User: The target is a DUF2511 domain-containing protein from Gammaproteobacteria: MNIRTTLIVVILFALSGCGQSSSSGLEVSKGEFGESWPFTVESGVVDCVDGQAAIFKTGGTSYQLNGFARSSGYAPIDPIWRENPEIPGVRVNIGSMIDLALEQC

The starting design is an antibody Fv: VH: EVKLVESGGGLVQPGGSRKLSCAASGFDFNFYRMAWVRQAPGKGPEWVAFIYTFASTSYYADTVTGRFTISRENAKNTLYLEMSSLRSEDTAMYYCARMDFFGSDIAILDYWGQGTSVTVSS VL: DVVMTQTPLSLPVSLGDQASISCRSSQSLLYSDGNTYLHWYLQKPGQSPKLLIYKVSNRFSGVPDRFSGSGSGTDFTLKISRVEAEDLGVYFCSQSVQGPPTFGGGTKLEIK

A model of the two together, with the target as the first chain:
Amino acid sequence: MNIRTTLIVVILFALSGCGQSSSSGLEVSKGEFGESWPFTVESGVVDCVDGQAAIFKTGGTSYQLNGFARSSGYAPIDPIWRENPEIPGVRVNIGSMIDLALEQC
Amino acid sequence: EVKLVESGGGLVQPGGSRKLSCAASGFDFNFYRMAWVRQAPGKGPEWVAFIYTFASTSYYADTVTGRFTISRENAKNTLYLEMSSLRSEDTAMYYCARMDFFGSDIAILDYWGQGTSVTVSS
Amino acid sequence: DVVMTQTPLSLPVSLGDQASISCRSSQSLLYSDGNTYLHWYLQKPGQSPKLLIYKVSNRFSGVPDRFSGSGSGTDFTLKISRVEAEDLGVYFCSQSVQGPPTFGGGTKLEIK
Repeated sequence: MNIRTTLIVVILFALSGCGQSSSSGLEVSKGEFGESWPFTVESGVVDCVDGQAAIFKTGGTSYQLNGFARSSGYAPIDPIWRENPEIPGVRVNIGSMIDLALEQC
Repeated sequence: EVKLVESGGGLVQPGGSRKLSCAASGFDFNFYRMAWVRQAPGKGPEWVAFIYTFASTSYYADTVTGRFTISRENAKNTLYLEMSSLRSEDTAMYYCARMDFFGSDIAILDYWGQGTSVTVSS
Repeated sequence: DVVMTQTPLSLPVSLGDQASISCRSSQSLLYSDGNTYLHWYLQKPGQSPKLLIYKVSNRFSGVPDRFSGSGSGTDFTLKISRVEAEDLGVYFCSQSVQGPPTFGGGTKLEIK
């Protein structure tokens, strides 16, 4: 998936209405990320709300990815967050999903 | 096995430039934020810069802003630090480090390379 | 920036001793997720820092159970129940909750 396409469309102008920032984030999937995919579901949309809340949308639910999203009352990510097989008691790294979501701000 | 190998250090004159490289292996480099951390002799480590996974968004310590540039080539599993306008205060061991989100949305520096030494001296 | 202050600067020990190293932060390291983001690193002579303990008390992969961390708020302690030769080096505490990440000045664990 080419993340630059999302960025370009938003800023060009004029634009309260041309904004692809009004589009609903960036599609992501297990197929793109392979072993680094951190979720138990196969796809969804990462997005940024209120300029700072990183979320992951799948199956009609918006899940928190960062502390701002948690404070805003989005659903806990834990039910769909894969366990890290190398470090007992922790989940797979979600840094890439957070970064992609924040780029949608 | 996570492995980070820095190179490109050495002796440089004040005001000079230097480009450091870090070769990464043993993990999917594309999906980790990466950082440079430096350590002056006898001192604790000091964070220098970090860069986002898929994008060129990067952040710098105030002490290096405008002089240093962090970058990455994901196709080559390589992180870079371009340093310019070097000062004696930049003398340190420079480490490449991986940022990991251990079951949280706050990153931790979990693996460090062995470092490459930069000495800024006349 | 959050200032990390370690004591002592040097801790001479005999092998088999218990060792205790303190770290104080200038601000609370508690985050909104209920976790405290205080970490410990060991830098053995001639090596880079290695992650030892993360989030106060969690041992990183391969770290022996003679290492334990404790504390809350701004006051933290690393304990080594029985010091072995491989434990000698400089210990750094670090915080990652408030950008930028910051480190203590180190505590050198060395033989008497």

How does it sit?

Reply: Every structure and every verdict on binding here is computed, not measured. Numbering runs sequentially along each chain.

Heavy-chain F31 in CDR-H1 lies against target F33, S36 and S96, with heavy-chain D28 hydrogen-bonding to S36. Heavy-chain R33 forms a salt bridge with target D99, which CDR-H2 residues Y52 and T53 also touch, while neighboring F54 rests on target L100. In CDR-H3, F101 covers target G95 and I98, and D105 pairs with target R70. Light-chain Y31 and S32 in CDR-L1 hydrogen-bond to the target's G67 backbone and R70, respectively.

User: What does heavy-chain D100E with light-chain S32A do?

Reply: Predicted binding is much weaker. Alanine lacks the hydroxyl that light-chain S32 offers target R70, and glutamate lengthens a CDR-H3 acid that only grazes target N93. The mutant has no reliable pose, so the cause is uncertain.

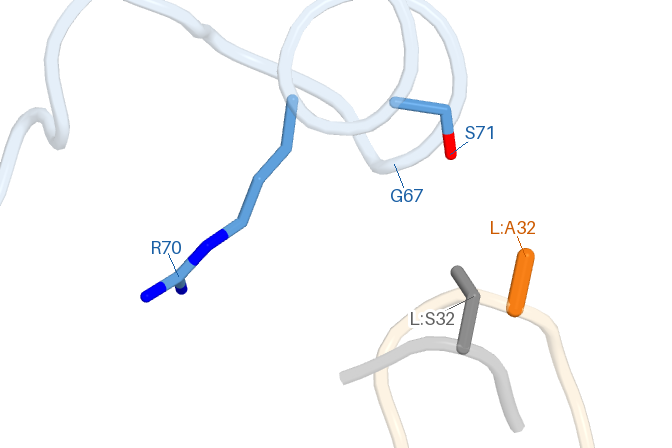
Light-chain S32A near target G67, R70 and S71, with old side chains gray, new ones orange and target residues blue. Each close-up shows one of several predicted models, with close polar atoms joined by dashes; the text goes by what most predictions agree on, which may be fewer bonds.

User: And heavy-chain D105N with light-chain Y31W+S32V?

Reply: This mutant is a far poorer predicted binder, with no trustworthy placement. Heavy-chain N105 lacks the charge for a salt bridge with target R70, and the light-chain swaps replace both residues hydrogen-bonding nearby. Stripping so much from one polar patch may be the problem.

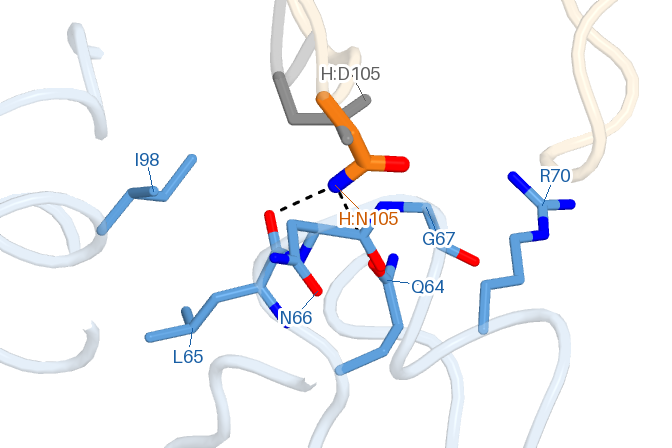
Heavy-chain D105N beside target N66, G67 and R70.

User: How about heavy-chain Y52L+D100F+G103N+S104I?

Reply: The set is predicted to be very helpful and becomes the incumbent. Heavy-chain F100 lies against target V90 and N93, and I104 against target Q64, L65 and N66, where their predecessors hardly touch anything. Heavy-chain L52 keeps the contact with target D99, and N103 only brushes target W81. The pose shifts and both light-chain hydrogen bonds go. Added hydrophobic packing in CDR-H3 plausibly outweighs that loss, though no swap is isolated.

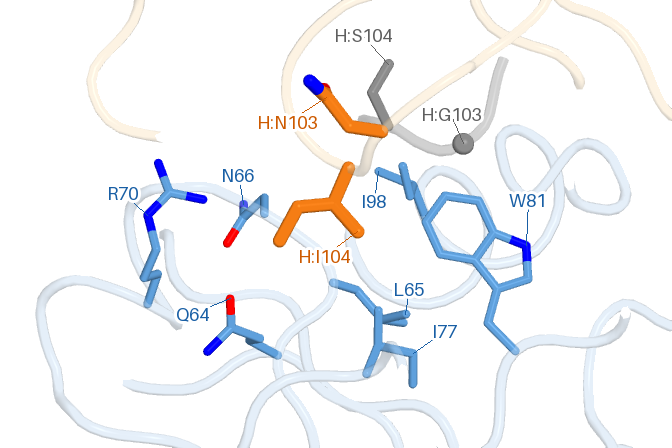
Heavy-chain S104I and G103N with target Q64, L65, N66 and W81.

User: What comes of heavy-chain F100L+F101I?

Reply: Predicted binding is far weaker than the incumbent's. Heavy-chain L100 loses target V90, I101 loses target I98, and D105 gives up its salt bridge with target R70. New contacts appear, including a backbone hydrogen bond to target I94, but the smaller side chains seem unable to replace the two rings.

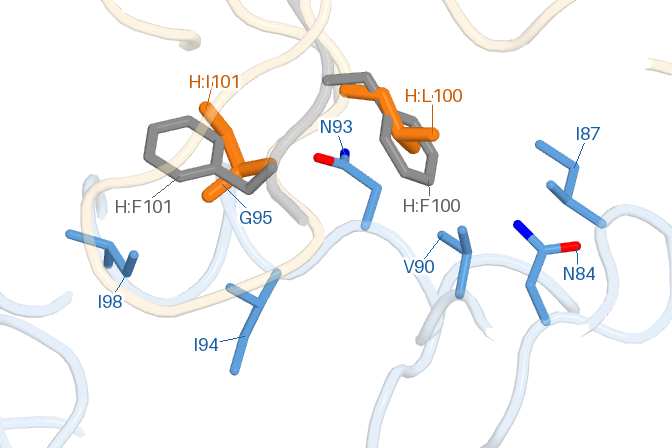
Heavy-chain F101I and F100L near target V90, N93 and I98.

User: Take heavy-chain R33S+L52Y+S58V with light-chain S32E.

Reply: That is predicted to be very harmful, and no dependable pose emerges. Serine cannot reproduce heavy-chain R33's salt bridge with target D99, making it the natural suspect. Heavy-chain position 52 also touches D99, while the other two sites have no consistent contact in the incumbent.

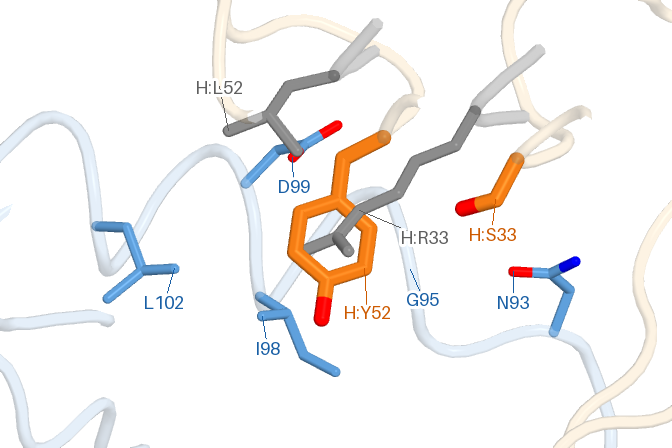
Heavy-chain L52Y and R33S around target D99.

User: What about heavy-chain F31Y+F100S+I104Y?

Reply: It is a much poorer predicted binder, and its placement is unresolved. Three packing sites change together: serine removes the ring on target V90, one tyrosine adds bulk near target L65, and the other adds a hydroxyl near target F33. Any could contribute.

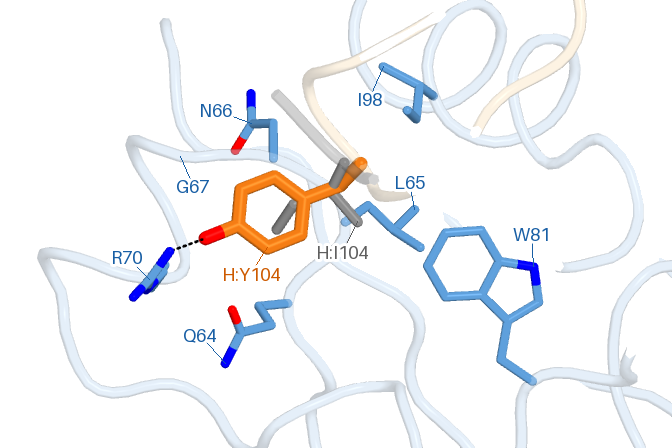
Heavy-chain I104Y beside target Q64, L65 and N66.

User: And heavy-chain A107T with light-chain Y31H?

Reply: Predicted binding is stronger, and this mutant becomes the incumbent. Heavy-chain position 107 in CDR-H3 has no lasting target contact either way, light-chain position 31 loses a faint touch on target R70, and a hydrogen bond from heavy-chain S56 to target E103 disappears. The contacts don't explain the gain.

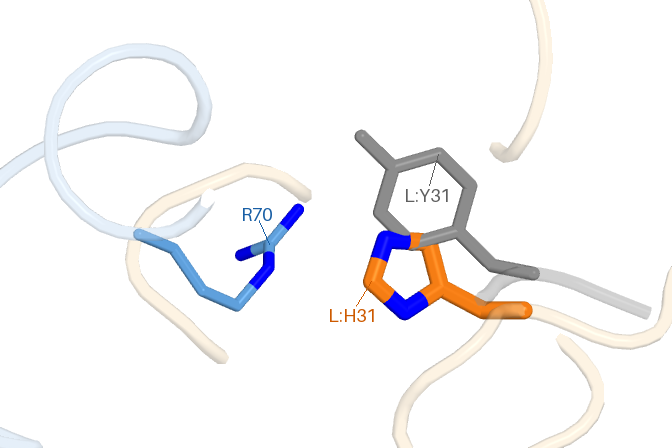
Light-chain Y31H with target R70.

User: How does heavy-chain L52Y+F54R fare?

Reply: It is predicted to be harmless but no real help, so the incumbent stays. Heavy-chain Y52 reaches target L102 as well as D99. Heavy-chain R54 keeps target L100, loses S96 and forms a salt bridge with E103, perhaps an even trade of packing for charge pairing.

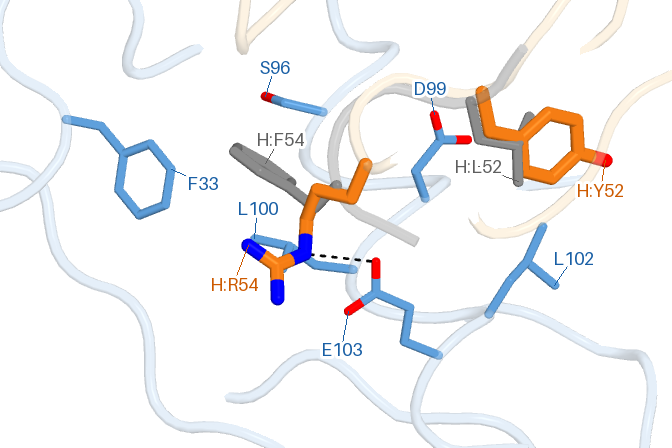
Heavy-chain F54R and L52Y with target D99, L100, L102 and E103.

User: What of heavy-chain F54Y+F100M+F101L with light-chain S32R?

Reply: Predicted binding becomes much weaker, with no credible pose. Both CDR-H3 rings covering target V90 through I98 give way to flexible chains that may fit less snugly. The CDR-H2 hydroxyl and the added light-chain charge could also matter.

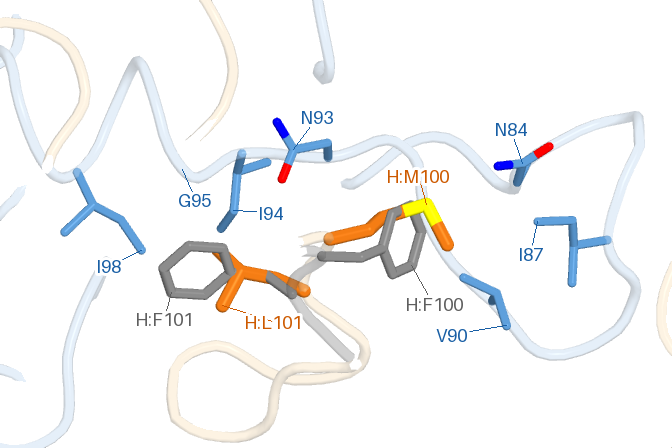
Heavy-chain F101L and F100M near target V90, N93 and I98.

User: And heavy-chain F31D+T53N?

Reply: The pair is predicted to be very harmful. Heavy-chain D31 hydrogen-bonds to target S36 but abandons the packing on F33, S36 and S96, and heavy-chain D28 loses its own bond to S36. Heavy-chain N53 drops threonine's side-chain bond to target D99. A small acid is probably a poor partner for the target's F33 ring.

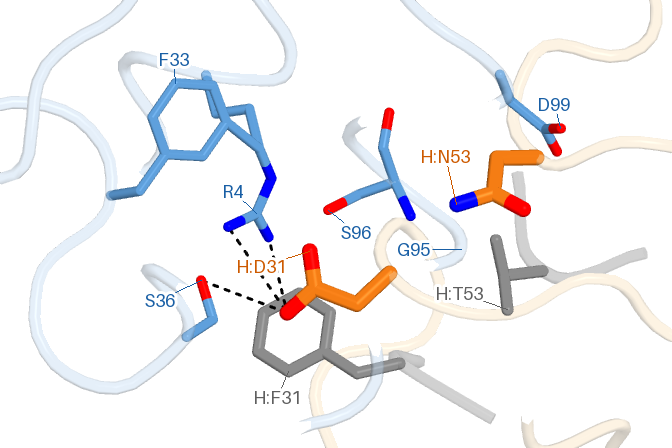
Heavy-chain F31D and T53N with target F33, S36, S96 and D99.

User: What happens with heavy-chain F31Y+F54I+A55V+F100L?

Reply: The result is a far poorer predicted binder. Heavy-chain Y31 keeps phenylalanine's contacts and V55 gains target D99 and E103, but I54 retains only target L100, and heavy-chain L100 only target V90. The pose shifts, and heavy-chain F101 trades its backbone bond to target N93 for one to R91, suggesting a reseated CDR-H3.

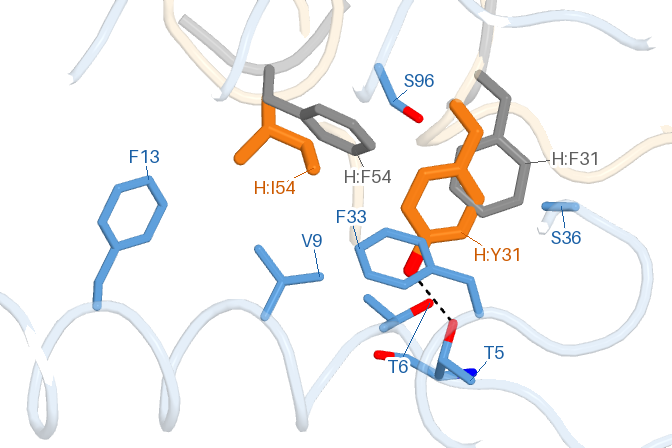
Heavy-chain F31Y and F54I with target F33, S36 and S96.

User: How about heavy-chain D28H+F54H?

Reply: Predicted binding is about unchanged, and the incumbent remains. Heavy-chain H28 merely grazes target S36, so the hydrogen bond there seems dispensable. Heavy-chain H54 gives up target S96 and L100 but hydrogen-bonds to E103, again suggesting room for a polar partner to that acid.

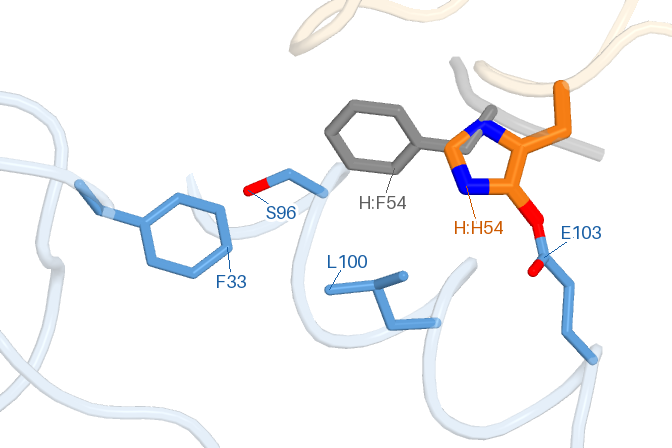
Heavy-chain F54H near target S96, L100 and E103.

User: And heavy-chain F31M+T53I+N103D+I104L?

Reply: These swaps are predicted to be harmless, without displacing the incumbent. Heavy-chain M31 still covers target F33 and S36, while I53 loses the side-chain bond to target D99 but packs against S96. Heavy-chain D103 takes over the salt bridge to target R70 from D105, and L104 extends to target I77, W81 and I94. Gains and losses appear to cancel.

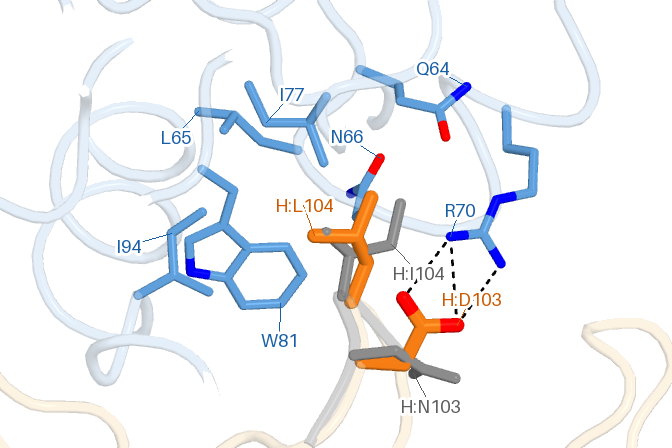
Heavy-chain I104L and N103D with target R70, I77, W81 and I94.

User: What does heavy-chain F100L+I104M give?

Reply: Predicted binding is much weaker. Heavy-chain M104 touches the same target residues as isoleucine, but L100 loses target N93, and so does the backbone hydrogen bond from neighboring F101. That points toward position 100, whose ring may help hold the loop in place.

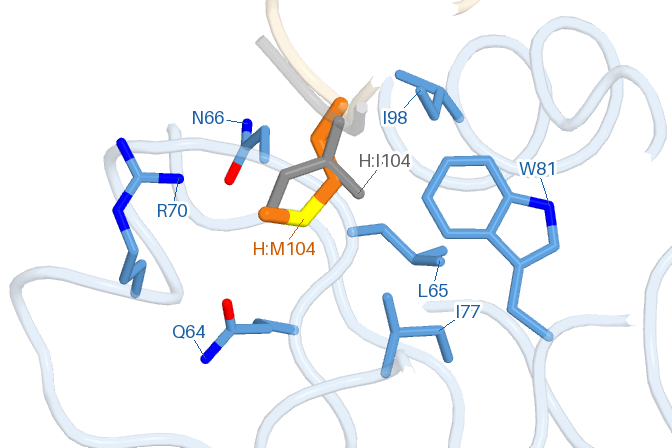
Heavy-chain I104M beside target Q64, L65 and N66.

User: Consider heavy-chain F31A+Y32L+R33N+D105E.

Reply: This is a much poorer predicted binder. Heavy-chain A31 loses its packing, L32 scarcely reaches target N93, and N33 exchanges the salt bridge with target D99 for a hydrogen bond to N93. The pose shifts and heavy-chain T53 loses side-chain contact with D99. Heavy-chain E105 still pairs with target R70, so the damage more likely lies in CDR-H1.

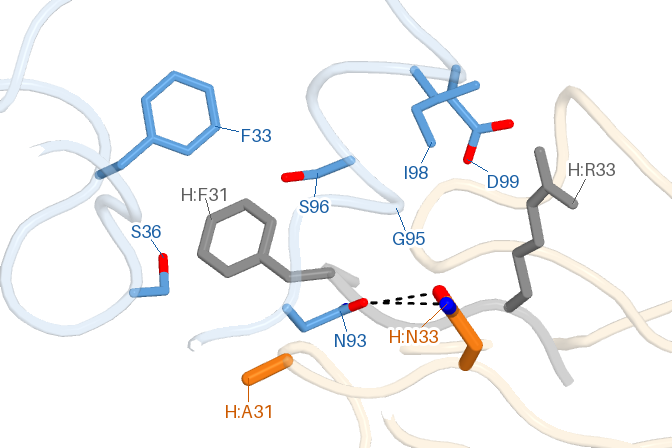
Heavy-chain F31A and R33N with target F33, S36, N93 and D99.

User: And heavy-chain T53L+F100L?

Reply: Together they are predicted to be very harmful. Heavy-chain L53 gains packing on target G95 and S96 but cannot make threonine's side-chain bond to D99. Heavy-chain L100 again loses target N93, and F101's backbone bond moves to target R91. Since isoleucine at 53 is tolerated in another mutant, F100L looks the likelier cause.

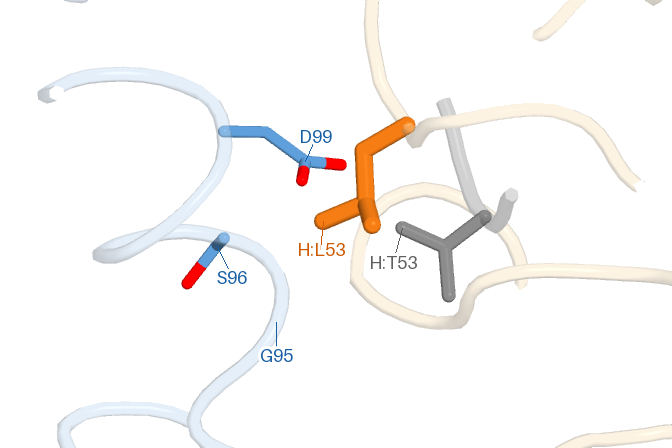
Heavy-chain T53L with target G95, S96 and D99.

User: What about heavy-chain A55S+S58A+F102L?

Reply: This mutant is a better predicted binder and becomes the incumbent. Heavy-chain S55 adds a hydrogen bond to target E103, where alanine has no regular contact. Heavy-chain position 58 still has no steady partner, and L102 gives up target V90, only skimming W81. The new bond is a plausible reason, but it isn't tested alone.

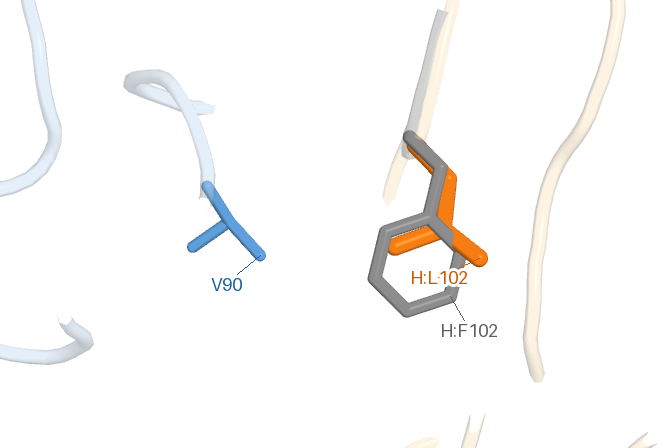
Heavy-chain F102L near target V90.

User: Which design is best overall, and what does this target want?

Reply: The best is that incumbent: VH: EVKLVESGGGLVQPGGSRKLSCAASGFDFNFYRMAWVRQAPGKGPEWVAFILTFSSTAYYADTVTGRFTISRENAKNTLYLEMSSLRSEDTAMYYCARMFFLNIDITILDYWGQGTSVTVSS VL: DVVMTQTPLSLPVSLGDQASISCRSSQSLLHSDGNTYLHWYLQKPGQSPKLLIYKVSNRFSGVPDRFSGSGSGTDFTLKISRVEAEDLGVYFCSQSVQGPPTFGGGTKLEIK

It carries heavy-chain Y52L+A55S+S58A+D100F+F102L+G103N+S104I+A107T and light-chain Y31H. Its modeled interface is confident, and its predicted binding is far stronger than the start's.

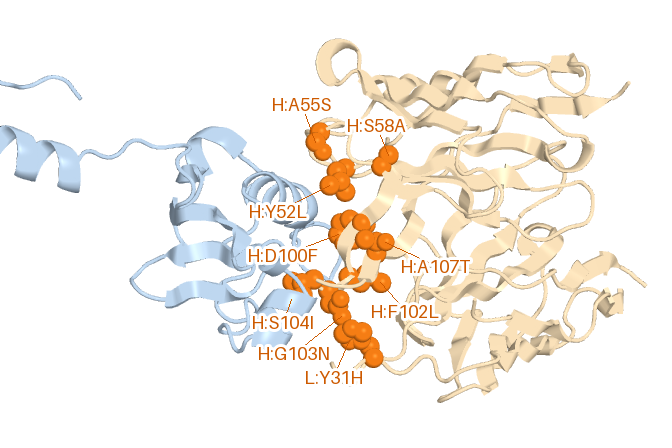
The whole final complex, with the target pale blue, the binder pale orange and side chains that differ from the start as orange spheres.

The predictions favor a heavy-chain interface built on hydrophobic packing. That means phenylalanines at 100 and 101 over the target's V90 to I98 stretch, isoleucine or leucine at 104 against target Q64 to N66, and phenylalanine or methionine at 31 against target F33.

They also favor matching the target's charges: heavy-chain R33 for D99, supported by heavy-chain T53; an acid at heavy-chain 105 or 103 for R70; and a hydrogen-bond donor such as heavy-chain S55 for E103. Heavy-chain positions 28, 52 and 54 tolerate some variety, and the starting light-chain hydrogen bonds appear expendable.

What they disfavor is replacing heavy-chain F100 or F101, putting a small residue at heavy-chain 31, or leaving target D99 or R70 without a charged partner. Each lesson is an inference from swaps made in combination.